# Shaping a nanobody loop against a MerR family regulator

How does a single loop grip a surface that mixes charged side chains, aromatic rings and exposed backbone? Each polar group it buries gives up water and needs a new partner, while the rings call for close packing. That is the problem posed by this site on a MerR family transcriptional regulator from Bacillales.

The target sequence, possibly one domain of the protein: MKGTITINQLARIFDISHHQIRYYEEKGLLFPSYVDKNKYRKYALKEIYQLAQILMLRNLNISINQIKDI

The starting nanobody: DVQLVESGGGLVNPGGSLRLSCAASGRTISNHPMGWFRQAPGKEREFVVAINGGGKTKDAVSLEGRFTISRDNAKNTVYLQINSLRPEDTAVYYCASARSGLDFVIRQQDDFDYWGQGTLVTVSS

Backbone model:
């Protein structure tokens, strides 16, 4: 079953801090698939691909504003 | 509440060296990305060099390694060492700080949330 993962699980996949995931949410680049009853942010495959794209573009020195235009 | 104050600017001869300081208050620099930018007259502000919370640094390749960032956590101060100064290095130099928890070295203006007022460096021709 394809399920959702937590912010900490997502952070482990990419070897980054969950603070960086929250940063991209605050900037409007990435959102959880949903927030559950216990207030845990949940991420599905779509969001995993979105974060991978964000991290690749940031590594190429593309600004937050430029990413928003894509 | 967070304040960054640059100092150490002035007039220097070509080929000389200069060290700029950025004293921070309201934020502990050891946990926060810090960077130096510059703005020459009539030009856009450009990236010079940065350091992340883990101590990793990156500089602008076009500056050929002449610019080095360091920090003194006890004094809550970051430094910019500028070597082999050229007339085109004439600019206002700005210190900037970003939120903690960012794992890469920040090089883009829109990632920095606090800025100093700048210090002028003039390299004579």
């Amino acid at each position: 079953m394809k399920g959702t993962i937590t912010i900490n699980q997502l952070a482990r996949i990419f070897d980054i801090s969950h603070h960086q995931i929250r940063y991209y949410e605050e900037k409007g680049l990435l959102f959880p698939s949903y927030v559950d009853k216990n207030k845990y942010r949940k991420y599905a495959l779509k969001e995993i691909y979105q974060l991978a794209q964000i991290l690749m573009l940031r590594n190429l020195n593309i600004s937050i504003n430029q990413i928003k235009d894509i | 509440d967070v304040q960054l104050v640059e100092s150490g600017g002035g007039l220097v001869n070509p080929g000389g060296s200069l060290r700029l300081s950025c004293a921070a208050s309201g934020r502990t620099i050891s946990n926060h990305p810090m960077g130096w930018f510059r703005q020459a007259p009539g030009k856009e502000r450009e990236f010079v060099v940065a350091i992340n919370g883990g101590g990793k640094t990156k500089d602008a390749v076009s500056l050929e390694g002449r610019f080095t960032i360091s920090r003194d956590n006890a004094k809550n101060t970051v430094y910019l060492q500028i070597n082999s100064l050229r007339p085109e290095d004439t600019a206002v130099y700005y210190c900037a700080s970003a939120r903690s928890g960012l794992d890469f070295v920040i090089r883009q203006q829109d990632d920095f949330d606090y800025w100093g007022q700048g210090t002028l460096v003039t390299v004579s021709s």

All structures and binding outcomes here come from computation, and none is measured. Numbering runs sequentially along each chain, without an antibody scheme. Residues 99 to 113 belong to the nanobody's CDR3 loop, where every replacement falls, and all lower numbers below denote the target.

At the start, the loop's Arg99 and Leu102 lie against target Tyr23, Asp103 sits by Ser17, and Phe104 rests on Gln20 and Arg58. Arg107, Gln108 and Asp110 follow the stretch from Asn61 to Asn65, while Asp111 pairs with Arg58. Each step is compared with the parent, the best design so far.

## 1. Positions 99, 103 and 110

If p.Arg99Leu + p.Asp103Thr + p.Asp110Arg were the only difference from the parent, would binding stay the same? No, it is predicted to decrease. In the parent, Arg99 forms a salt bridge with Glu26, Asp103 hydrogen-bonds to the Ser17 backbone, and Asp110 to that of Ile64 and Asn65. All three charges change, and the variant has no reliable pose to show which matters.

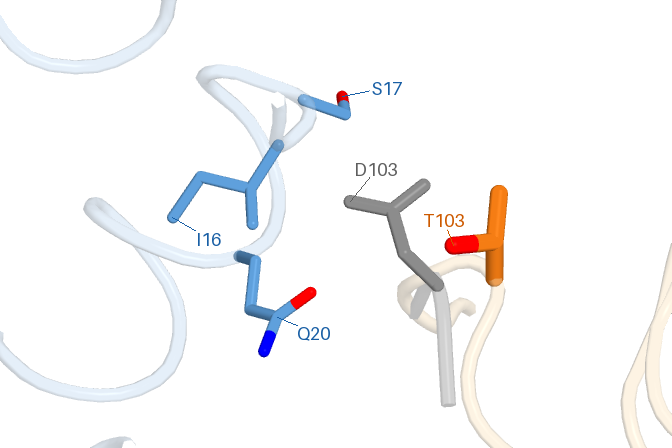
p.Asp103Thr laid onto the parent's pose near Ile16, Ser17 and Gln20, with the old side chain gray, the new one orange and target residues blue. Throughout, dashed lines are the polar contacts of just the one model drawn; the text follows the consensus of the predictions, so the two can differ.

## 2. Position 99

How does p.Arg99Pro change affinity? The prediction leaves it about unchanged. Proline gives up the Glu26 salt bridge but still lies against Tyr23, suggesting that this charge pair is dispensable here. The parent stays.

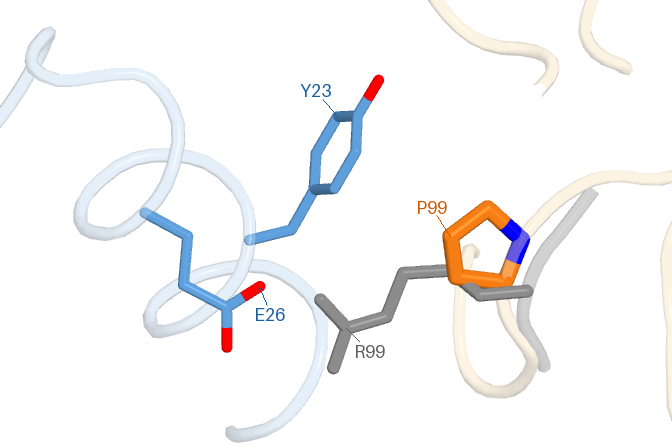
p.Arg99Pro with target Tyr23 and Glu26.

## 3. Position 104

What is the consequence of p.Phe104Tyr? Reduced binding is predicted. Phenylalanine rests on Gln20 and Arg58, and tyrosine adds only a hydroxyl, yet its placement becomes uncertain. Perhaps the longer ring fits poorly.

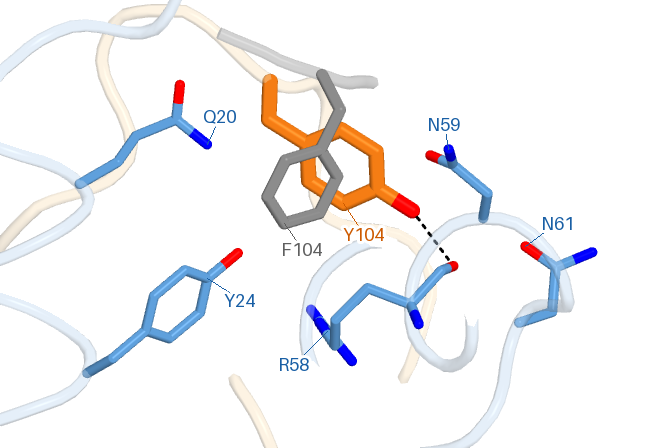
p.Phe104Tyr among target Gln20, Tyr24, Arg58, Asn59 and Asn61.

## 4. Positions 107, 110 and 111

What should we expect from p.Arg107Lys + p.Asp110Thr + p.Asp111Lys? Binding is likely impaired, and no convincing complex emerges. The parent's Arg107 leans on Asn61, Asp110 holds target backbone, and Asp111 bonds to Tyr23 and Arg58. Lysine at 111 would confront Arg58 with a like charge, a plausible but unisolated cause.

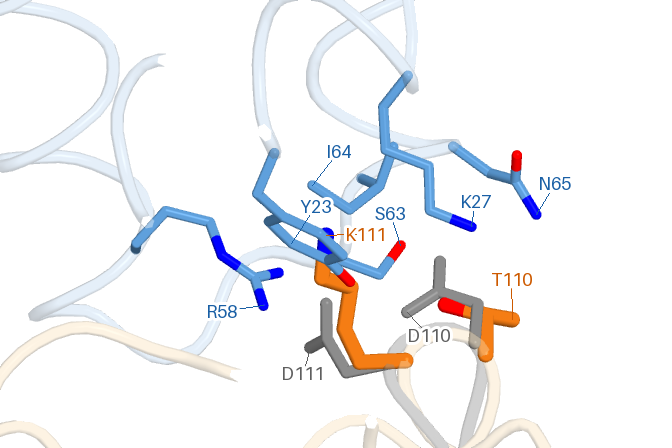
p.Asp111Lys and p.Asp110Thr laid onto the parent's pose near Tyr23, Arg58, Ile64 and Asn65.

## 5. Position 110

Should p.Asp110Ser go into affinity maturation? No, it is predicted to undermine binding, and the pose is left in doubt. Aspartate can accept hydrogen bonds from the backbone NH groups of Ile64 and Asn65. Serine, shorter and neutral, probably cannot do that job as well.

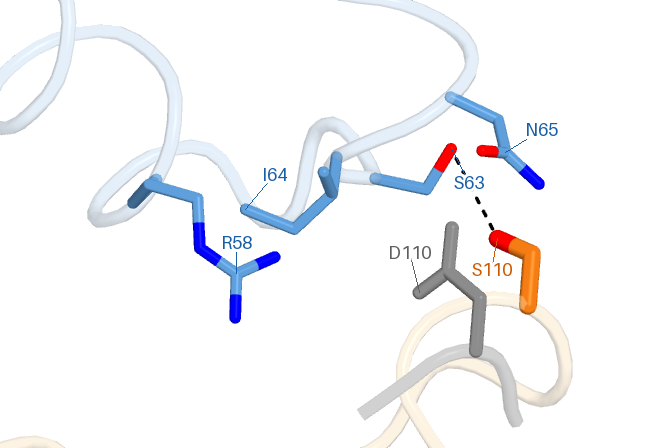
p.Asp110Ser with target Arg58, Ser63, Ile64 and Asn65.

## 6. Position 103

With p.Asp103Ser alone, would binding hold steady? No, the model has it falling, with no dependable pose. Asp103 lies against Ile16 and Ser17, bonds to the Ser17 backbone, and meets Gln20 through its own backbone. In this parent, the hold on Ser17 may need the carboxylate.

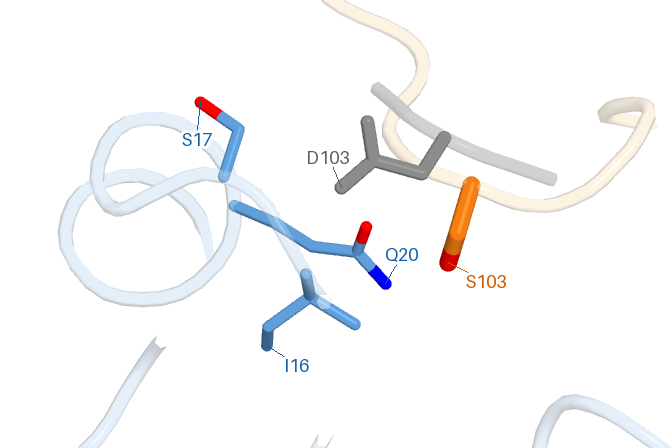
p.Asp103Ser laid onto the parent's pose beside Ile16, Ser17 and Gln20.

## 7. Position 102

What does p.Leu102Ile do to affinity? It is predicted to raise it. Both isomers pack against Tyr23, but isoleucine branches nearer the backbone and may reseat the loop. Phe104 trades Arg58 for Tyr23, Arg99 leaves that ring, and Asp103 touches His19 and shifts its bond from Ser17's backbone to its side chain. This variant becomes the parent.

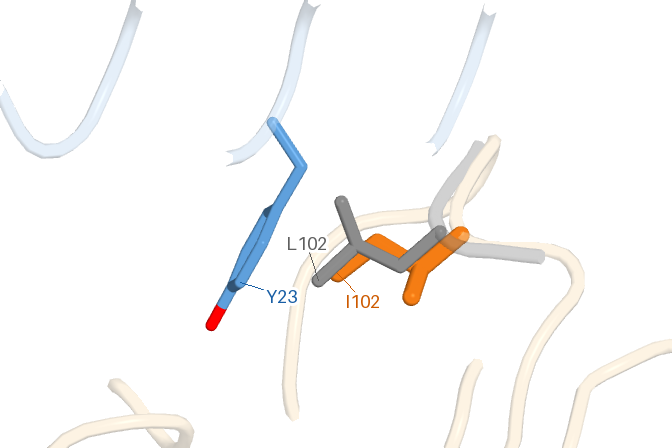
p.Leu102Ile against target Tyr23, with the old binder laid onto the new pose.

## 8. Position 104

How can we sum up p.Phe104Arg? Predicted binding is greatly reduced. The ring that rests on Gln20 and Tyr23 gives way to a positive charge near target Arg58. Repulsion is a reasonable inference, though no trustworthy pose confirms it.

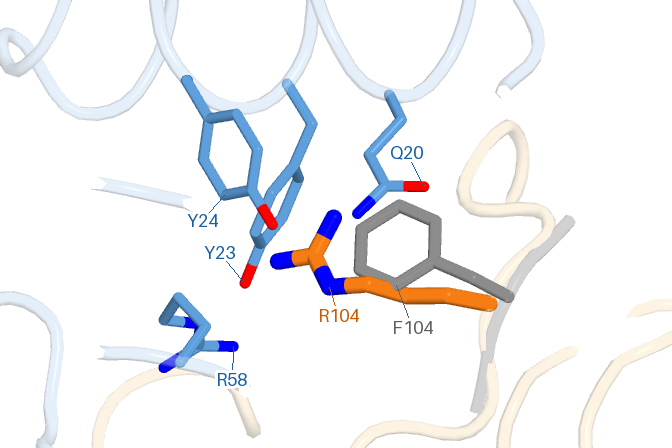
p.Phe104Arg laid onto the parent's pose among Gln20, Tyr23, Tyr24 and Arg58.

## 9. Positions 104, 107 and 110

Where does p.Phe104Gln + p.Arg107His + p.Asp110Trp stand against the parent? Binding is likely much impaired, and the variant cannot be placed with confidence. Phe104's packing, Arg107's bond to Asn61 and Asp110's bonds along Ser63 to Asn65 are all at stake. Tryptophan is a poor mimic of a carboxylate, but the blame cannot be divided.

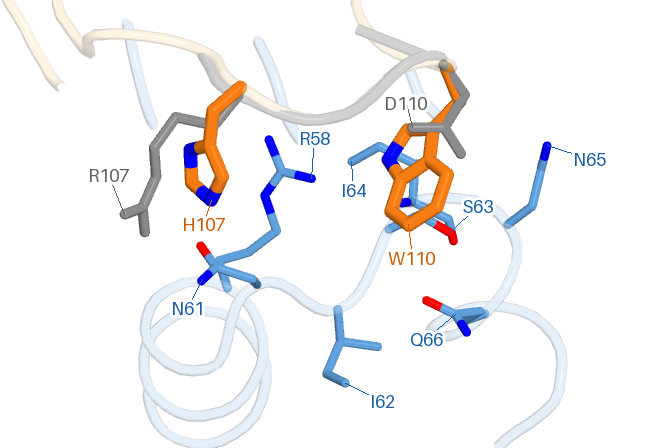
p.Asp110Trp and p.Arg107His laid onto the parent's pose near Arg58 and Asn61 to Gln66.

## 10. Positions 104, 106 and 108

Does p.Phe104Glu + p.Ile106Leu + p.Gln108His merit a place in affinity maturation? Yes, it is predicted to boost binding greatly, and all three are carried forward.

Glu104 exchanges packing on Gln20 and Tyr23 for a salt bridge with Arg58. Leu106 settles against Tyr23, which isoleucine only grazed. His108 keeps glutamine's bond to the Asn61 backbone and adds one to its side chain. Elsewhere, Arg99 reaches His19 and Tyr23, at the price of nearing positive Arg22, and Asp103 lets go of Ser17 and His19. Charge pairing is an attractive explanation, but no replacement is tested alone.

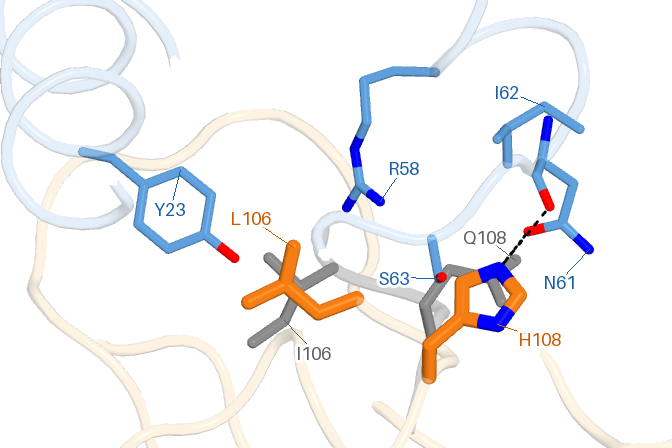
p.Gln108His and p.Ile106Leu with target Tyr23, Arg58, Asn61, Ile62 and Ser63.

## 11. Positions 101 and 104

Would binding be the same with p.Gly101Ser + p.Glu104Ile? No, a large decrease is predicted, with no credible pose. Isoleucine cannot keep the salt bridge to Arg58. Gly101 only brushes Ser17, His19 and Gln20, but serine could restrict the loop's backbone, so either change may contribute.

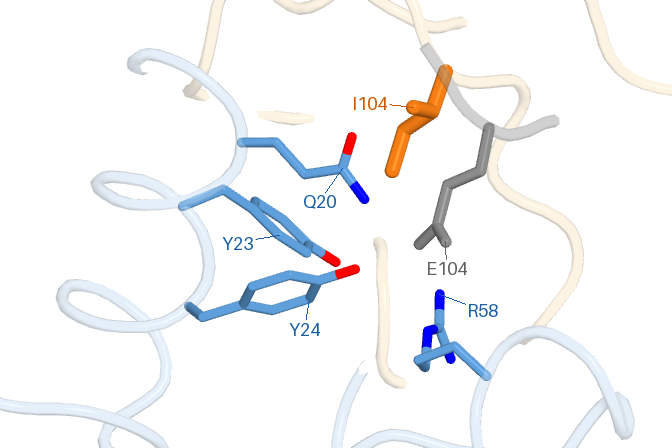
p.Glu104Ile among target Gln20, Tyr23, Tyr24 and Arg58.

## 12. Position 100

How does p.Ser100Thr affect affinity? The model lowers it. Serine hardly meets His19, whereas threonine packs against His19 and Tyr23 and bonds to Glu26. Its neighbour Arg99, however, loses His19 and Tyr23. New contacts at one position can evidently come at another's expense.

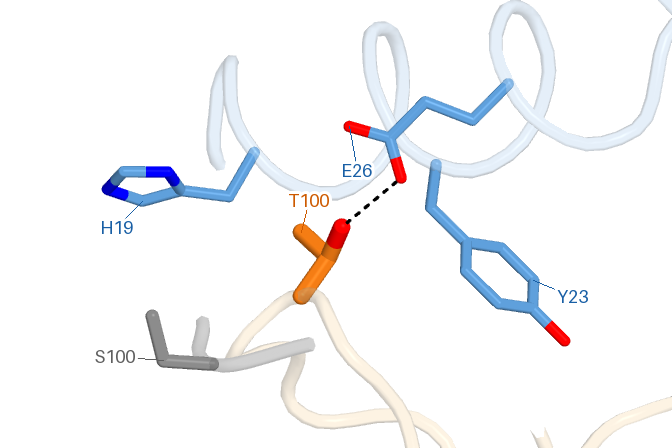
p.Ser100Thr with target His19, Tyr23 and Glu26.

## 13. Positions 99, 100 and 103

What follows from p.Arg99Lys + p.Ser100Thr + p.Asp103Glu? Predicted binding is essentially unaltered, so the parent stays. Lys99 keeps the Glu26 salt bridge, loses His19 and Tyr23, and escapes Arg22. Thr100 now only skims His19, and Glu103 preserves the backbone bond to Gln20. Arg99's extra contacts thus seem replaceable, so their loss may not fully explain step 12.

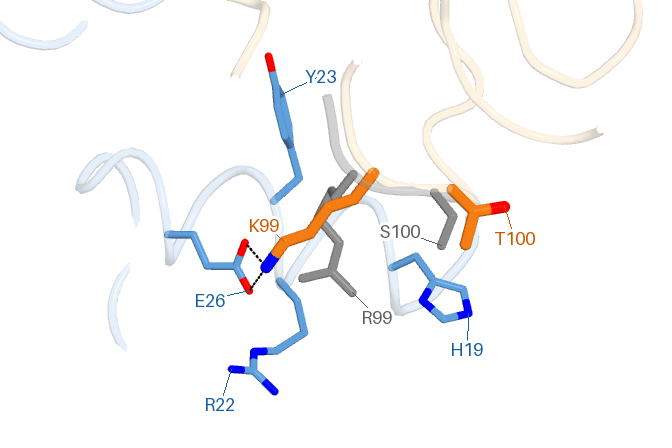
p.Arg99Lys and p.Ser100Thr with target His19, Arg22, Tyr23 and Glu26.

## 14. Positions 102, 104 and 106

What is the outlook for p.Ile102Leu + p.Glu104Trp + p.Leu106Ile? Binding is likely far below the parent's. Trp104 finds Ile16, Leu55 and Asn59 but abandons the Arg58 salt bridge. Leu102 touches Gln20 as well as Tyr23, while Ile106 has no lasting contact. The added packing apparently fails to repay the losses, though two reversions cloud tryptophan's share.

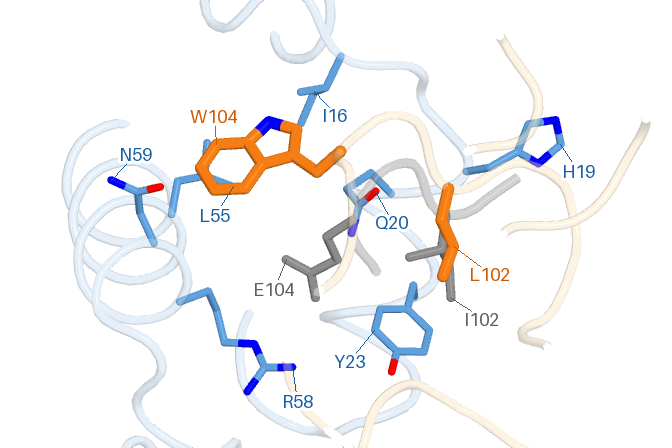
p.Glu104Trp and p.Ile102Leu with target Ile16, Gln20, Tyr23, Leu55, Arg58 and Asn59.

## 15. Positions 110 and 111

Should affinity maturation take up p.Asp110Ser + p.Asp111Tyr? No, it is expected to weaken binding severely, and no pose is convincing. The variant removes both the carboxylate that holds the Ile64 and Asn65 backbone and the one with which Asp111 pairs with Arg58. Serine alone already fared worse in step 5, so tyrosine's own cost is unknown.

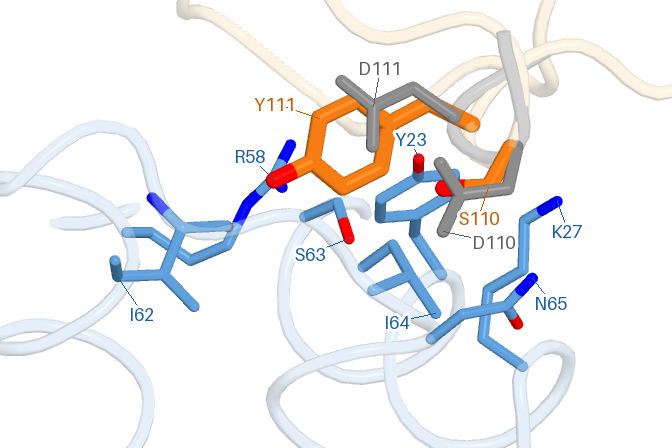
p.Asp111Tyr and p.Asp110Ser laid onto the parent's pose near Tyr23, Lys27, Arg58, Ile64 and Asn65.

## 16. Position 101

If only p.Gly101Arg were introduced, would binding be unchanged? No, it is predicted to drop. Like glycine, arginine makes just glancing contact with His19, but its neighbours rearrange: Ser100 takes up Tyr23 and Glu26 while Arg99 loses His19 and Tyr23. Glycine may matter chiefly for the loop shape it permits.

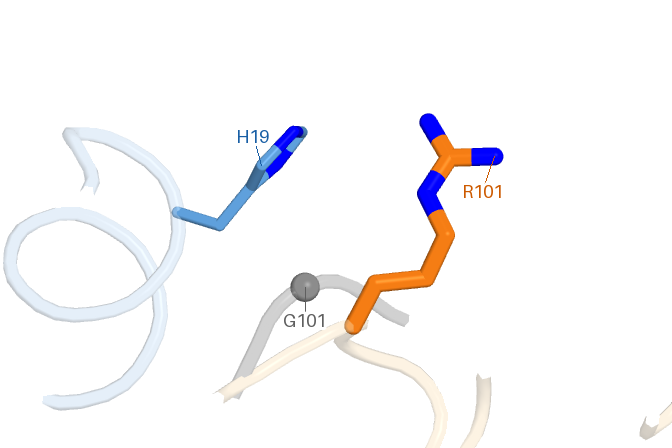
p.Gly101Arg beside target His19.

## 17. Positions 101, 106 and 107

Which way does p.Gly101Ser + p.Leu106Phe + p.Arg107Trp move affinity? Sharply down, the model predicts. Large rings replace Leu106 against Tyr23 and Arg107, which bonds to Asn61, while the flexible glycine also goes. Crowding is conceivable, but without a settled pose the cause remains open.

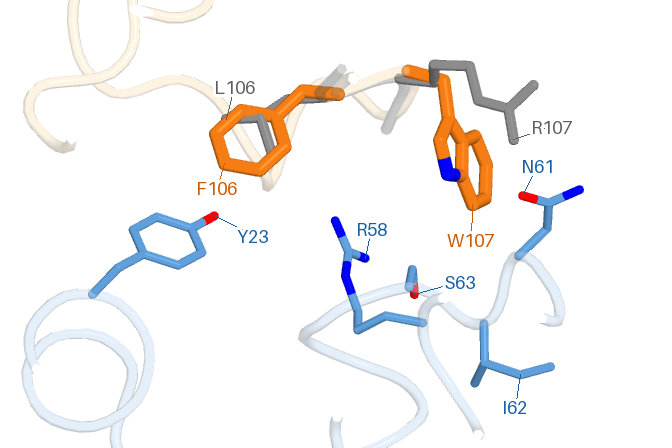
p.Arg107Trp and p.Leu106Phe with target Tyr23, Arg58, Asn61, Ile62 and Ser63.

## 18. Positions 100 and 113

What is the net effect of p.Ser100Leu + p.Asp113Glu? Computed binding is much reduced. Leu100, like serine, scarcely reaches His19, and Arg99 loses its bond there. Asp113 forms a salt bridge with Lys27, but the longer glutamate holds no steady contact. Keeping a charge need not keep its geometry, although either replacement could drive the loss.

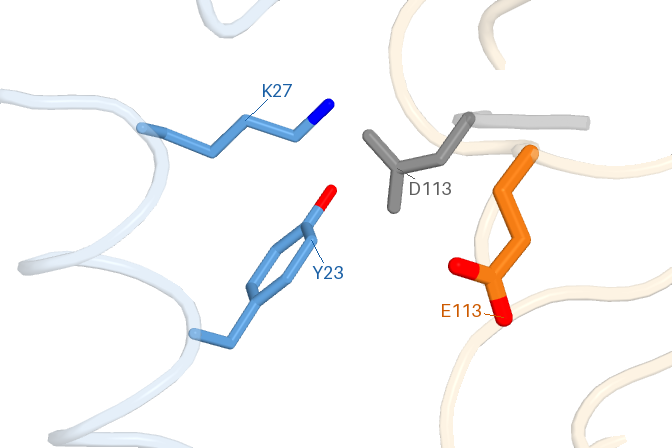
p.Asp113Glu with target Tyr23 and Lys27.

## 19. Positions 103 and 112

How is p.Asp103Ser + p.Phe112Tyr expected to compare with the parent? Binding is likely improved, and both are kept. Ser103 retains the backbone bond to Gln20 and adds one from its side chain. Tyr112, like phenylalanine, only grazes Lys27. Arg99 moves clear of Arg22, and Leu106 slips off Tyr23.

Why does serine fare differently than in step 6? Asp103 no longer holds Ser17 in this parent, so there may be less to lose, though Tyr112 could also contribute.

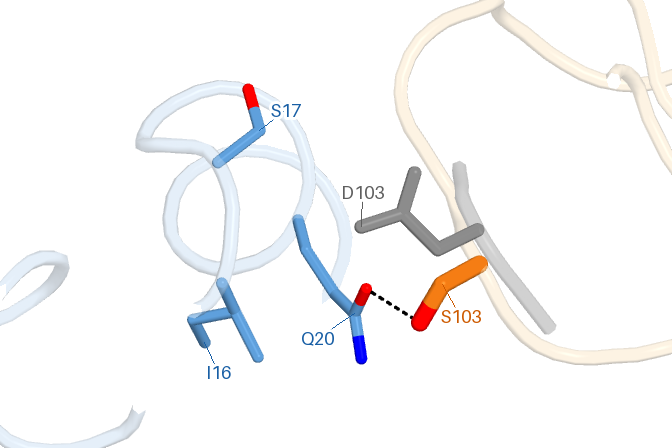
p.Asp103Ser with target Ile16, Ser17 and Gln20.

## What does this target want?

The best design comes from step 19 and carries p.Leu102Ile + p.Asp103Ser + p.Phe104Glu + p.Ile106Leu + p.Gln108His + p.Phe112Tyr. It is predicted to bind far better than the start, with moderate confidence in the interface.

Its sequence: DVQLVESGGGLVNPGGSLRLSCAASGRTISNHPMGWFRQAPGKEREFVVAINGGGKTKDAVSLEGRFTISRDNAKNTVYLQINSLRPEDTAVYYCASARSGISEVLRHQDDYDYWGQGTLVTVSS

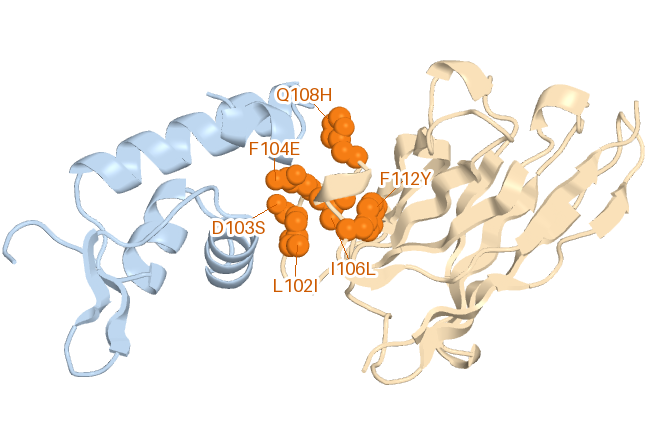
The final complex, with the target pale blue, the binder pale orange and side chains that differ from the start as orange spheres.

The predictions favor carboxylates facing the target's positive charges and exposed backbone. Glu104 and Asp111 pair with Arg58, with Glu104 also bonding to Tyr24 in the final model. Asp113 pairs with Lys27, and Asp110 holds the backbone at Asn65. Of these, only Asp110 is supported by a lone replacement of the acid itself.

Around them, the predictions favor branched, nonpolar Ile102 against Tyr23, hydrogen-bonding Arg107 and His108 at Asn61, and small, polar Ser103 at Gln20 in the matured loop. Position 99 appears tolerant, and the separate value of Leu106 and Tyr112 is unresolved.

They argue against positive charge near Arg58, tyrosine or tryptophan at 104, removing or lengthening the aspartates at 110, 111 and 113, and enlarging Ser100 or Gly101 even when doing so adds contacts.